Interviewer: The binder covers a patch made mostly of loops, with a few adjoining strand residues, on a virion structural protein from a bacterial source, possibly a single domain of it.

The target sequence is: MVVRTEILSRPKGGLYNQFDEVEDVATTSAFVTALDIDLRAVRESVVIIHNVTAGDLDYQILANARDFSNIVAPTGTNDDDKGWVSLQSASIASGAIPAIETLSNPYTRMVIQIKHTTATTDVSIWHRGES

The starting antibody Fv is: VH: QVQLVQSGAEVKKPGSSVKVSCKASGYTINNYALHWVRQAPGQGLEWIGYILPYYGKTEYNQKFKDKATITADESTNTAYMELSSLRSEDTAVYYCARLNTYENYWGQGTLVTVSS VL: DIQMTQSPSTLSASVGDRVTITCSASSSDSYLHWYQQKPGKAPKLLIYTDDELASGVPARFSGSGSGTEFTLTISSLQPDDFATYYCHQGYGDYYTFGQGTKVEVK

Predicted complex (target, then binder):
Amino acid sequence: MVVRTEILSRPKGGLYNQFDEVEDVATTSAFVTALDIDLRAVRESVVIIHNVTAGDLDYQILANARDFSNIVAPTGTNDDDKGWVSLQSASIASGAIPAIETLSNPYTRMVIQIKHTTATTDVSIWHRGES
Amino acid sequence: QVQLVQSGAEVKKPGSSVKVSCKASGYTINNYALHWVRQAPGQGLEWIGYILPYYGKTEYNQKFKDKATITADESTNTAYMELSSLRSEDTAVYYCARLNTYENYWGQGTLVTVSS
Amino acid sequence: DIQMTQSPSTLSASVGDRVTITCSASSSDSYLHWYQQKPGKAPKLLIYTDDELASGVPARFSGSGSGTEFTLTISSLQPDDFATYYCHQGYGDYYTFGQGTKVEVK
Repeated sequence: MVVRTEILSRPKGGLYNQFDEVEDVATTSAFVTALDIDLRAVRESVVIIHNVTAGDLDYQILANARDFSNIVAPTGTNDDDKGWVSLQSASIASGAIPAIETLSNPYTRMVIQIKHTTATTDVSIWHRGES
Repeated sequence: QVQLVQSGAEVKKPGSSVKVSCKASGYTINNYALHWVRQAPGQGLEWIGYILPYYGKTEYNQKFKDKATITADESTNTAYMELSSLRSEDTAVYYCARLNTYENYWGQGTLVTVSS
Repeated sequence: DIQMTQSPSTLSASVGDRVTITCSASSSDSYLHWYQQKPGKAPKLLIYTDDELASGVPARFSGSGSGTEFTLTISSLQPDDFATYYCHQGYGDYYTFGQGTKVEVK
């Protein structure tokens, strides 16, 4: 899985644009992290999740507010003890229009996790953050 | 109520083509994958392919890639499958189907008979 | 690569029998589904995601298995259960059915 993050330092009055994207990530039957997002410079986010295959998809968005250096990645077990909270959990039927999530971010880190529920899927996820 | 209603039976000569329709009601076809499946007389089910109408994407079983063309018309809420260069072994019942985790819906089937 | 082998091809049974049908697939991380088909009718979803009963399916049906080996069981066969059963799996952009198991009266 390839995650690409661009964090731009801004002069006073400038606007950060941060992009985090994955393309055609294969799902499994268990939640795995498809996108792991550094939110330290991001106040507002849009996340677009789309399933371009014929399988059904579940996704969840987890966020963490601990000091970034103290955050441990979610494992599926005792993640609330690690500071992870669920912001959104939903399903996308095969071939459905993309899911769109808009978020205000008091958080330091966010992960987007995916799994399939019928057949294996390929999922693309796009995040744009701004300051 | 979701329903998939297919066009009626067809009798065709070898070398001709046929276009089977699958009209959806109770949902918008643009929002879901739609599969085509065939069953030759006395035989099992064979997956032909699917369409994702919103994305304009089709995928085919390699066996049918030169035989079948799947399309959809959002304005009439109808999907189509065209079979070309018909041969006697293409005689089968053809189904359209929406296959989801908790719900699936099948058309009633369309018998295509190819007689020499 | 998903390849499905279903066994047996035909099964003769009497009302009240316990019936077991198996399905083997190549290694994949995809759910397996079971369909029932009666003559002249479209297939009907019976079991989804390996072992969950579809709505309205009697409790005598059960699914089990994991990985590459899956089983459909009818605990006490009823007259309505004489039909053909198919396993079904999808992987990426490819979907496949087992060759079918016909359950017929002994």

How should we read the results?

Designer: Every structure and binding effect here is a model's prediction, not an experimental finding. Numbering runs sequentially along each chain. Binder residues carry VH or VL, and all others belong to the target. Each mutant is compared with the baseline, the best design so far.

Interviewer: What does VH Thr101Arg do?

Designer: It ranks about level, so the baseline stays. The threonine side chain hydrogen-bonds to target Asp56 and Thr117. Arginine keeps the backbone bond to Asp56 but trades those side-chain bonds for a salt bridge with Asp58, apparently an even exchange.

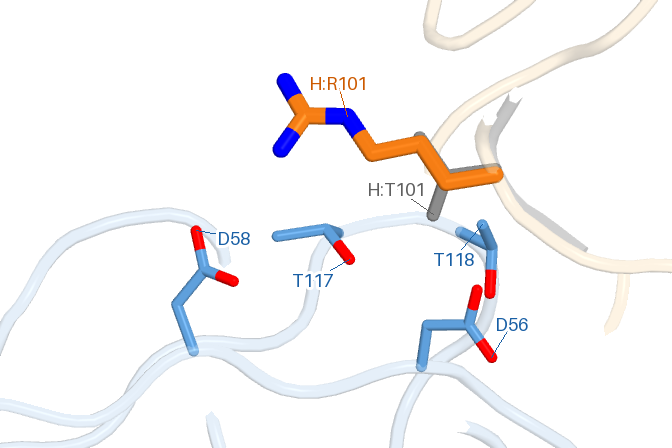
VH Thr101Arg near target Asp56, Asp58, Thr117 and Thr118, with the old side chain gray, the new one orange and target residues blue. The close-ups each come from a single predicted structure, whose polar contacts are dashed; the discussion ignores those that don't recur across predictions.

Interviewer: And VH Leu52Gln?

Designer: It comes out far behind in the prediction. Leucine rests against target Val52, Thr53, Ala54 and Gly95, whereas the mutant cannot be placed reliably. A longer, polar side chain may fit poorly between these loops.

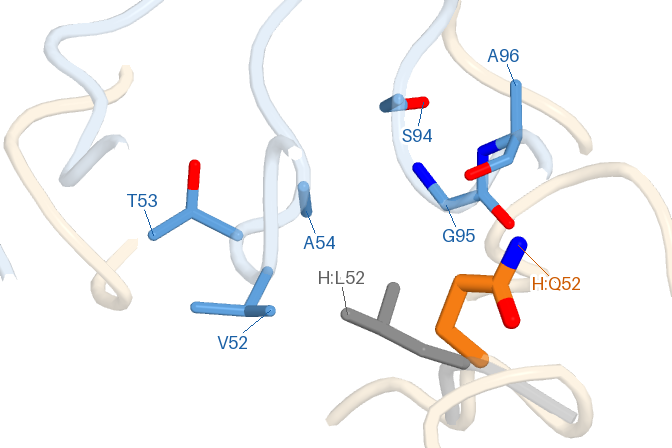
VH Leu52Gln, laid onto the baseline pose, near target Val52, Thr53, Ala54 and Gly95.

Interviewer: What about VH Leu99Phe?

Designer: Predicted binding is essentially unchanged, and leucine stays. It only grazes target Ser94, and phenylalanine only grazes Ala54 and Ser94, so the ring finds little to grip.

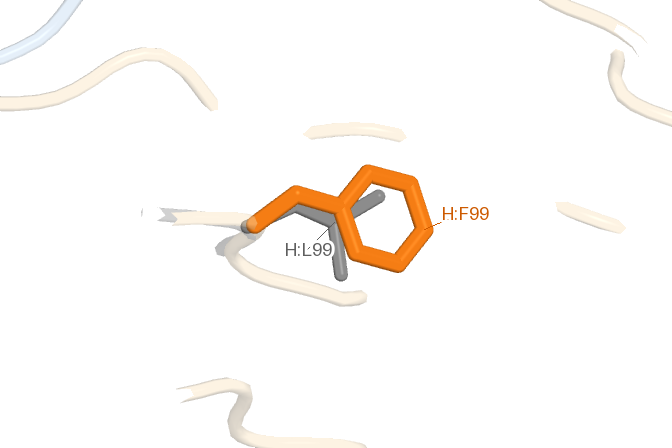
VH Leu99Phe, with no target residue close enough to draw.

Interviewer: How does VH Tyr50Trp fare?

Designer: It ranks higher and becomes the baseline. Both rings lie against target Ala54, while VH Asn31 loses a backbone hydrogen bond and VL Tyr31 loses some packing. The broader indole may cover the alanine better, but the contacts don't explain the gain.

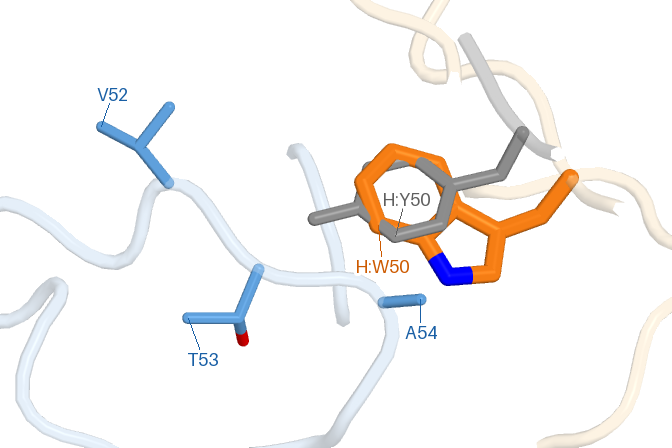
VH Tyr50Trp beside target Val52, Thr53 and Ala54.

Interviewer: What happens with VH Leu52Thr?

Designer: The modelled interaction gets stronger, and threonine is carried forward. It retains leucine's packing on target Thr53 and Gly95 and adds a hydrogen bond to the Val52 backbone. VH Trp50 now reaches Thr53, and VH Tyr55 reaches His50 and Asn51, although VL gives up some hydrogen bonding. A compact hydroxyl side chain plausibly lets this CDR-H2 loop settle closer.

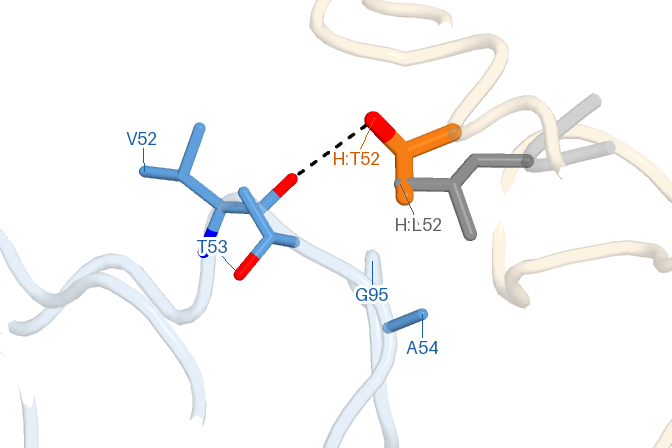
VH Leu52Thr among target Val52, Thr53, Ala54 and Gly95.

Interviewer: And VH Thr101Asn?

Designer: It is a poorer predicted binder. Asparagine preserves the hydrogen bond to target Thr117 and the backbone bond to Asp56, but its side chain merely rests against Asp56. That lost bond may matter when, unlike with arginine, no salt bridge compensates.

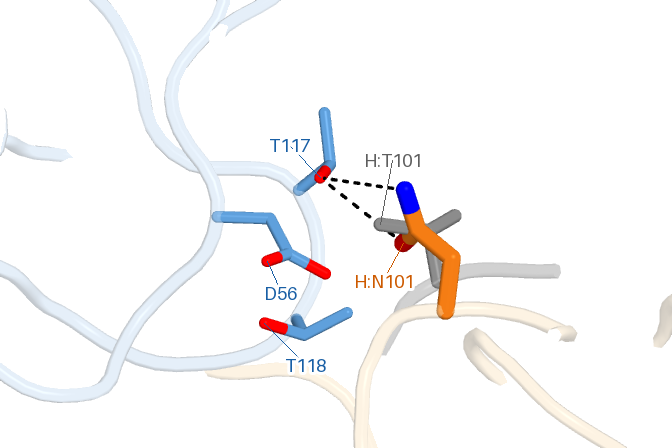
VH Thr101Asn near target Asp56, Thr117 and Thr118.

Interviewer: What about VH Tyr54Thr, VH Tyr55Phe and VL Asp29Ser together?

Designer: They rank far lower. VH Thr54 loses the ring's packing on target Ile97 and Pro98. VH Phe55 still packs but lacks the hydroxyl that bonded to the Ala96 backbone. VL Ser29 gives up contact with Thr28 and hydrogen bonds to target Ser29 and His116. Any of these losses could contribute.

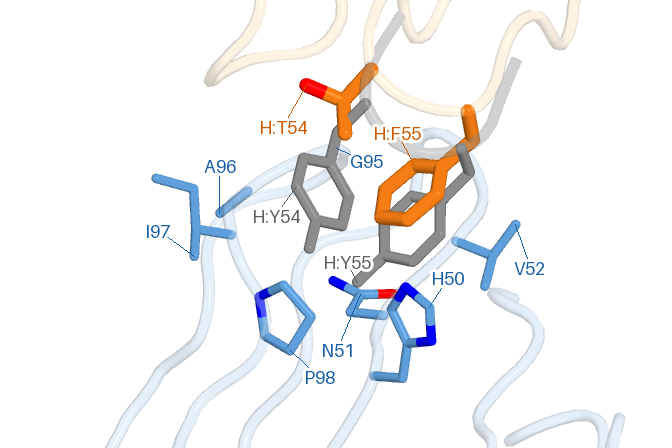
VH Tyr54Thr and VH Tyr55Phe near target His50, Val52, Ala96, Ile97 and Pro98.

Interviewer: What does VH Tyr32His do?

Designer: The prediction hardly moves, so tyrosine remains. Its packing on target Ala93 gives way to glancing contacts from Ala93 to Ala96, while VH Thr52 gains packing on Val52.

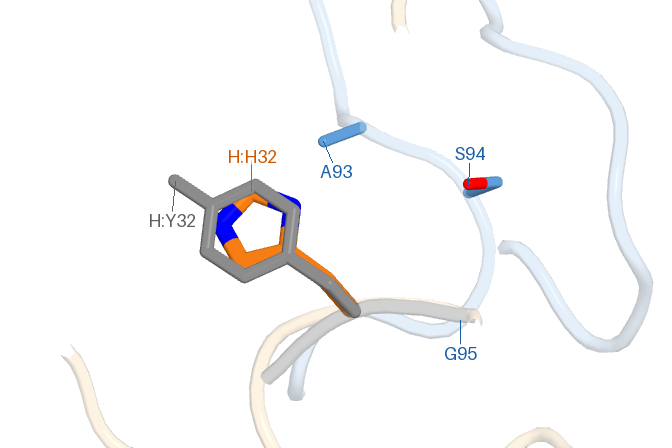
VH Tyr32His beside target Ala93, Ser94 and Gly95.

Interviewer: How about combining VH Tyr102Asp, VL His33Gln and VL Asp93Thr?

Designer: This mutant comes out ahead in the prediction, and all three substitutions join the baseline. VL Asp93 sits near target Asp122, and neutral threonine removes that pairing of like charges. VH position 102 has no consistent contact either way, and VL Gln33 loses histidine's packing on Thr118. Relieved repulsion is a plausible reason, but no substitution is tested alone.

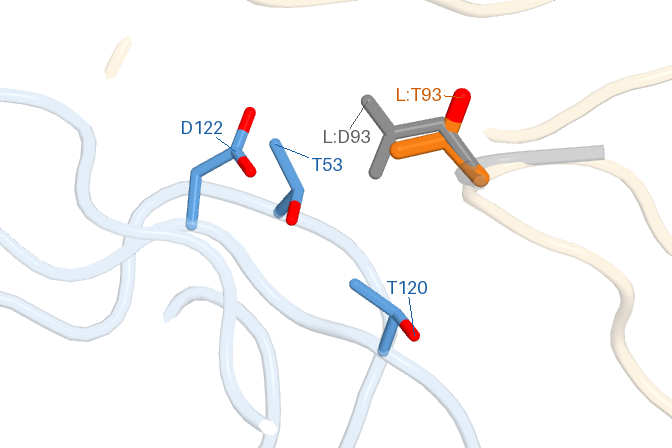
VL Asp93Thr near target Thr53, Thr120 and Asp122.

Interviewer: And VH Tyr32His on this baseline?

Designer: Again it ranks about the same and is not kept. Histidine only brushes target Ala93, Ser94 and Gly95, suggesting that tyrosine's packing on Ala93 contributes little.

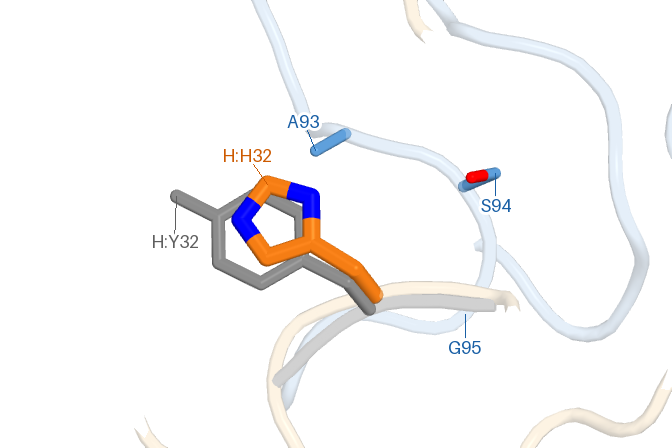
VH Tyr32His on the updated baseline, near target Ala93, Ser94 and Gly95.

Interviewer: What happens with VL Gly92Leu?

Designer: It is predicted to impair binding severely. Glycine lightly touches target Ala119 and Thr120. The leucine backbone hydrogen-bonds to Thr118, but VL Asp29 loses its packing on Thr28 and its side-chain bonds to target Ser29, bonding through its backbone instead. Added bulk or lost flexibility in CDR-L3 may shift how VL sits.

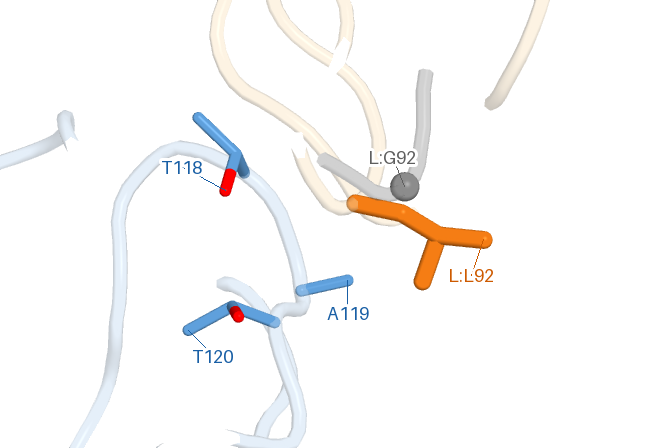
VL Gly92Leu beside target Thr118, Ala119 and Thr120.

Interviewer: And VL Tyr31Asn?

Designer: The modelled interaction gets much weaker. Tyrosine spreads across target Ser29, His116, Thr117 and Thr118. Asparagine keeps the backbone bond to Thr118 and adds a bond to the Thr117 backbone, but packs only on Thr117, and VL Ser30 leaves Ala119. The new bond seems no replacement for the ring's coverage.

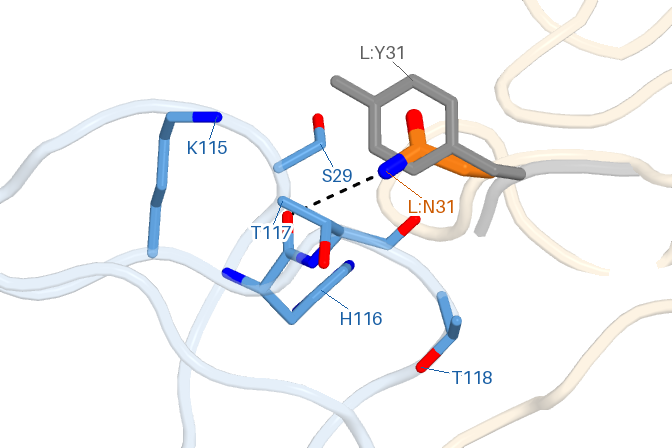
VL Tyr31Asn near target Ser29, His116, Thr117 and Thr118.

Interviewer: What about VH Asn30Ser?

Designer: It makes no real difference to the ranking, and asparagine stays. Both small polar residues only skim the target around Gly95 and Ile97.

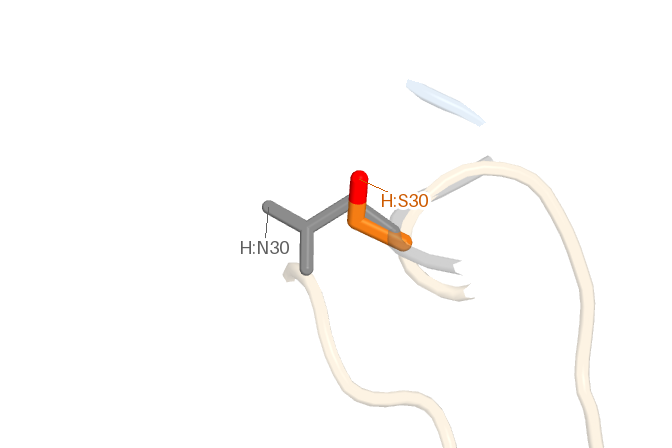
VH Asn30Ser, with no target residue near enough to show.

Interviewer: How does VH Thr52Glu fare?

Designer: It is a far poorer predicted binder. Threonine bonds to the target Val52 backbone and packs on Thr53 and Gly95, while glutamate yields no trustworthy pose. Glutamine behaves similarly, so a long polar side chain may be the problem even without charge.

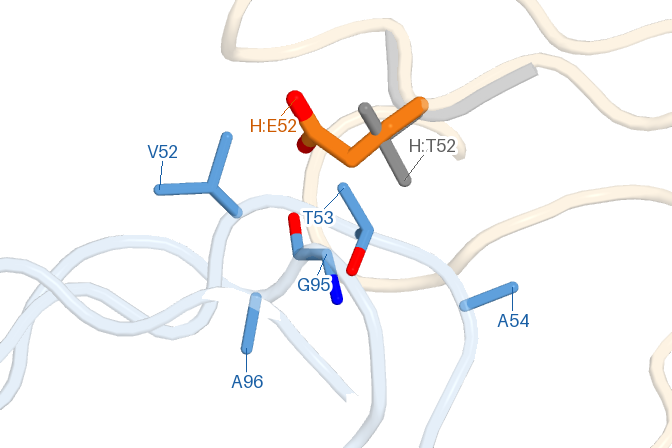
VH Thr52Glu, overlaid on the baseline pose, near target Val52, Thr53 and Gly95.

Interviewer: And VH Tyr32Phe with VL Tyr31Trp and VL Gly90Ser?

Designer: The combination ranks lower. VH Phe32 still packs on target Ala93, and VL Trp31 keeps tyrosine's contacts while adding a bond to the His116 backbone. VL Ser90 presses on Ala119, which glycine only grazed, and VL Ser30 loses that contact. The contacts neither explain the drop clearly nor single out a substitution.

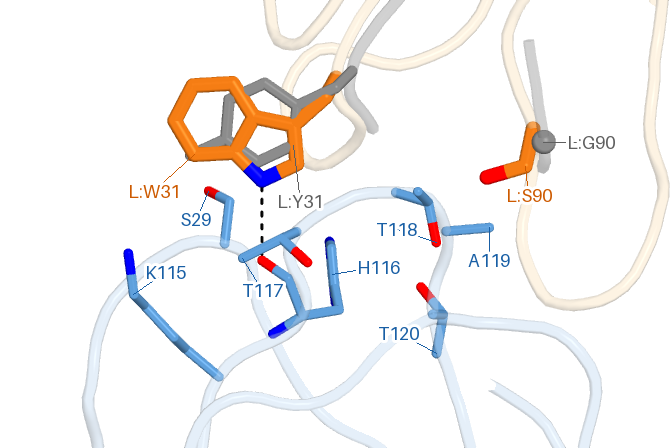
VL Tyr31Trp and VL Gly90Ser near target Ser29, His116, Thr118 and Ala119.

Interviewer: What does VH Thr52Asn do?

Designer: It comes out behind in the prediction. Asparagine hydrogen-bonds to the backbone of target Asn51, Val52 and Thr53 but loses threonine's packing. VH Tyr55 gains a bond to His50 while losing its hold on Gly95 and Ala96. Extra hydrogen bonds apparently do not repay the lost fit.

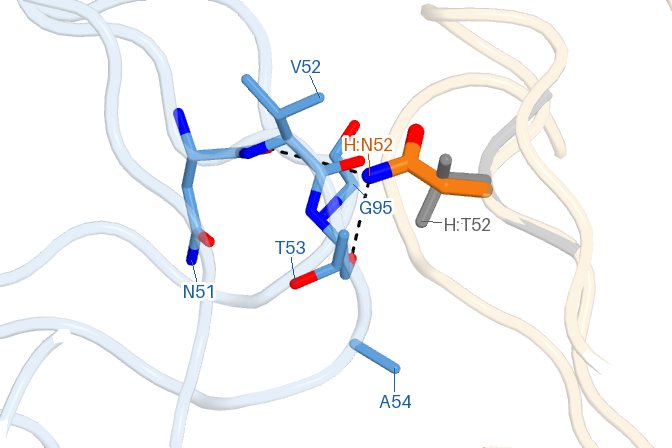
VH Thr52Asn near target Asn51, Val52, Thr53 and Gly95.

Interviewer: Which design is best overall?

Designer: The one carrying VH Tyr50Trp, VH Leu52Thr, VH Tyr102Asp, VL His33Gln and VL Asp93Thr. It ranks far above the start, with a confidently predicted interface.

Its sequence is: VH: QVQLVQSGAEVKKPGSSVKVSCKASGYTINNYALHWVRQAPGQGLEWIGWITPYYGKTEYNQKFKDKATITADESTNTAYMELSSLRSEDTAVYYCARLNTDENYWGQGTLVTVSS VL: DIQMTQSPSTLSASVGDRVTITCSASSSDSYLQWYQQKPGKAPKLLIYTDDELASGVPARFSGSGSGTEFTLTISSLQPDDFATYYCHQGYGTYYTFGQGTKVEVK

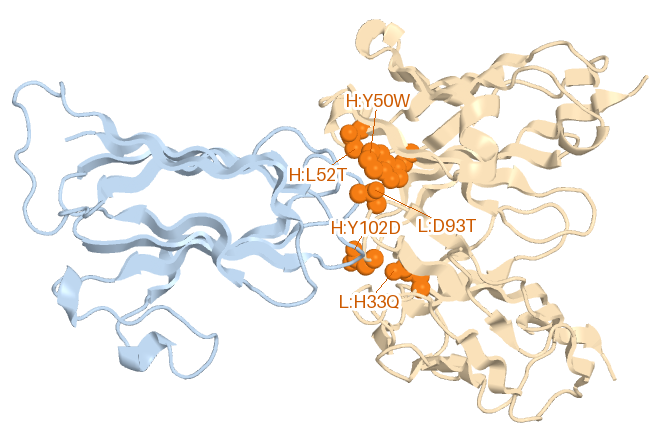
The final complex, with the target pale blue, the binder pale orange and side chains that differ from the start as orange spheres.

Interviewer: So what does this target want from a binder?

Designer: The predictions favor aromatic rings laid over its loops, with short polar side chains between them. That means VH Trp50 over target Thr53 and Ala54, compact VH Thr52 bonding to the Val52 backbone, and VL Tyr31 spanning Ser29 and His116 to Thr118. VH Asn100 and VH Thr101 supply hydrogen bonds to Asp56, though arginine serves about as well at VH 101.

On evidence from combined substitutions only, they also favor keeping VH Tyr54 on Ile97 and Pro98, VH Tyr55 bonded to Ala96, VL Asp29 against target Thr28 and Ser29, and a neutral VL 93 near Asp122. VH 30, 32 and 99 tolerate the single substitutions tried. The predictions disfavor glutamine, glutamate or asparagine at VH 52, asparagine at VH 101 or VL 31, and leucine in place of VL Gly92.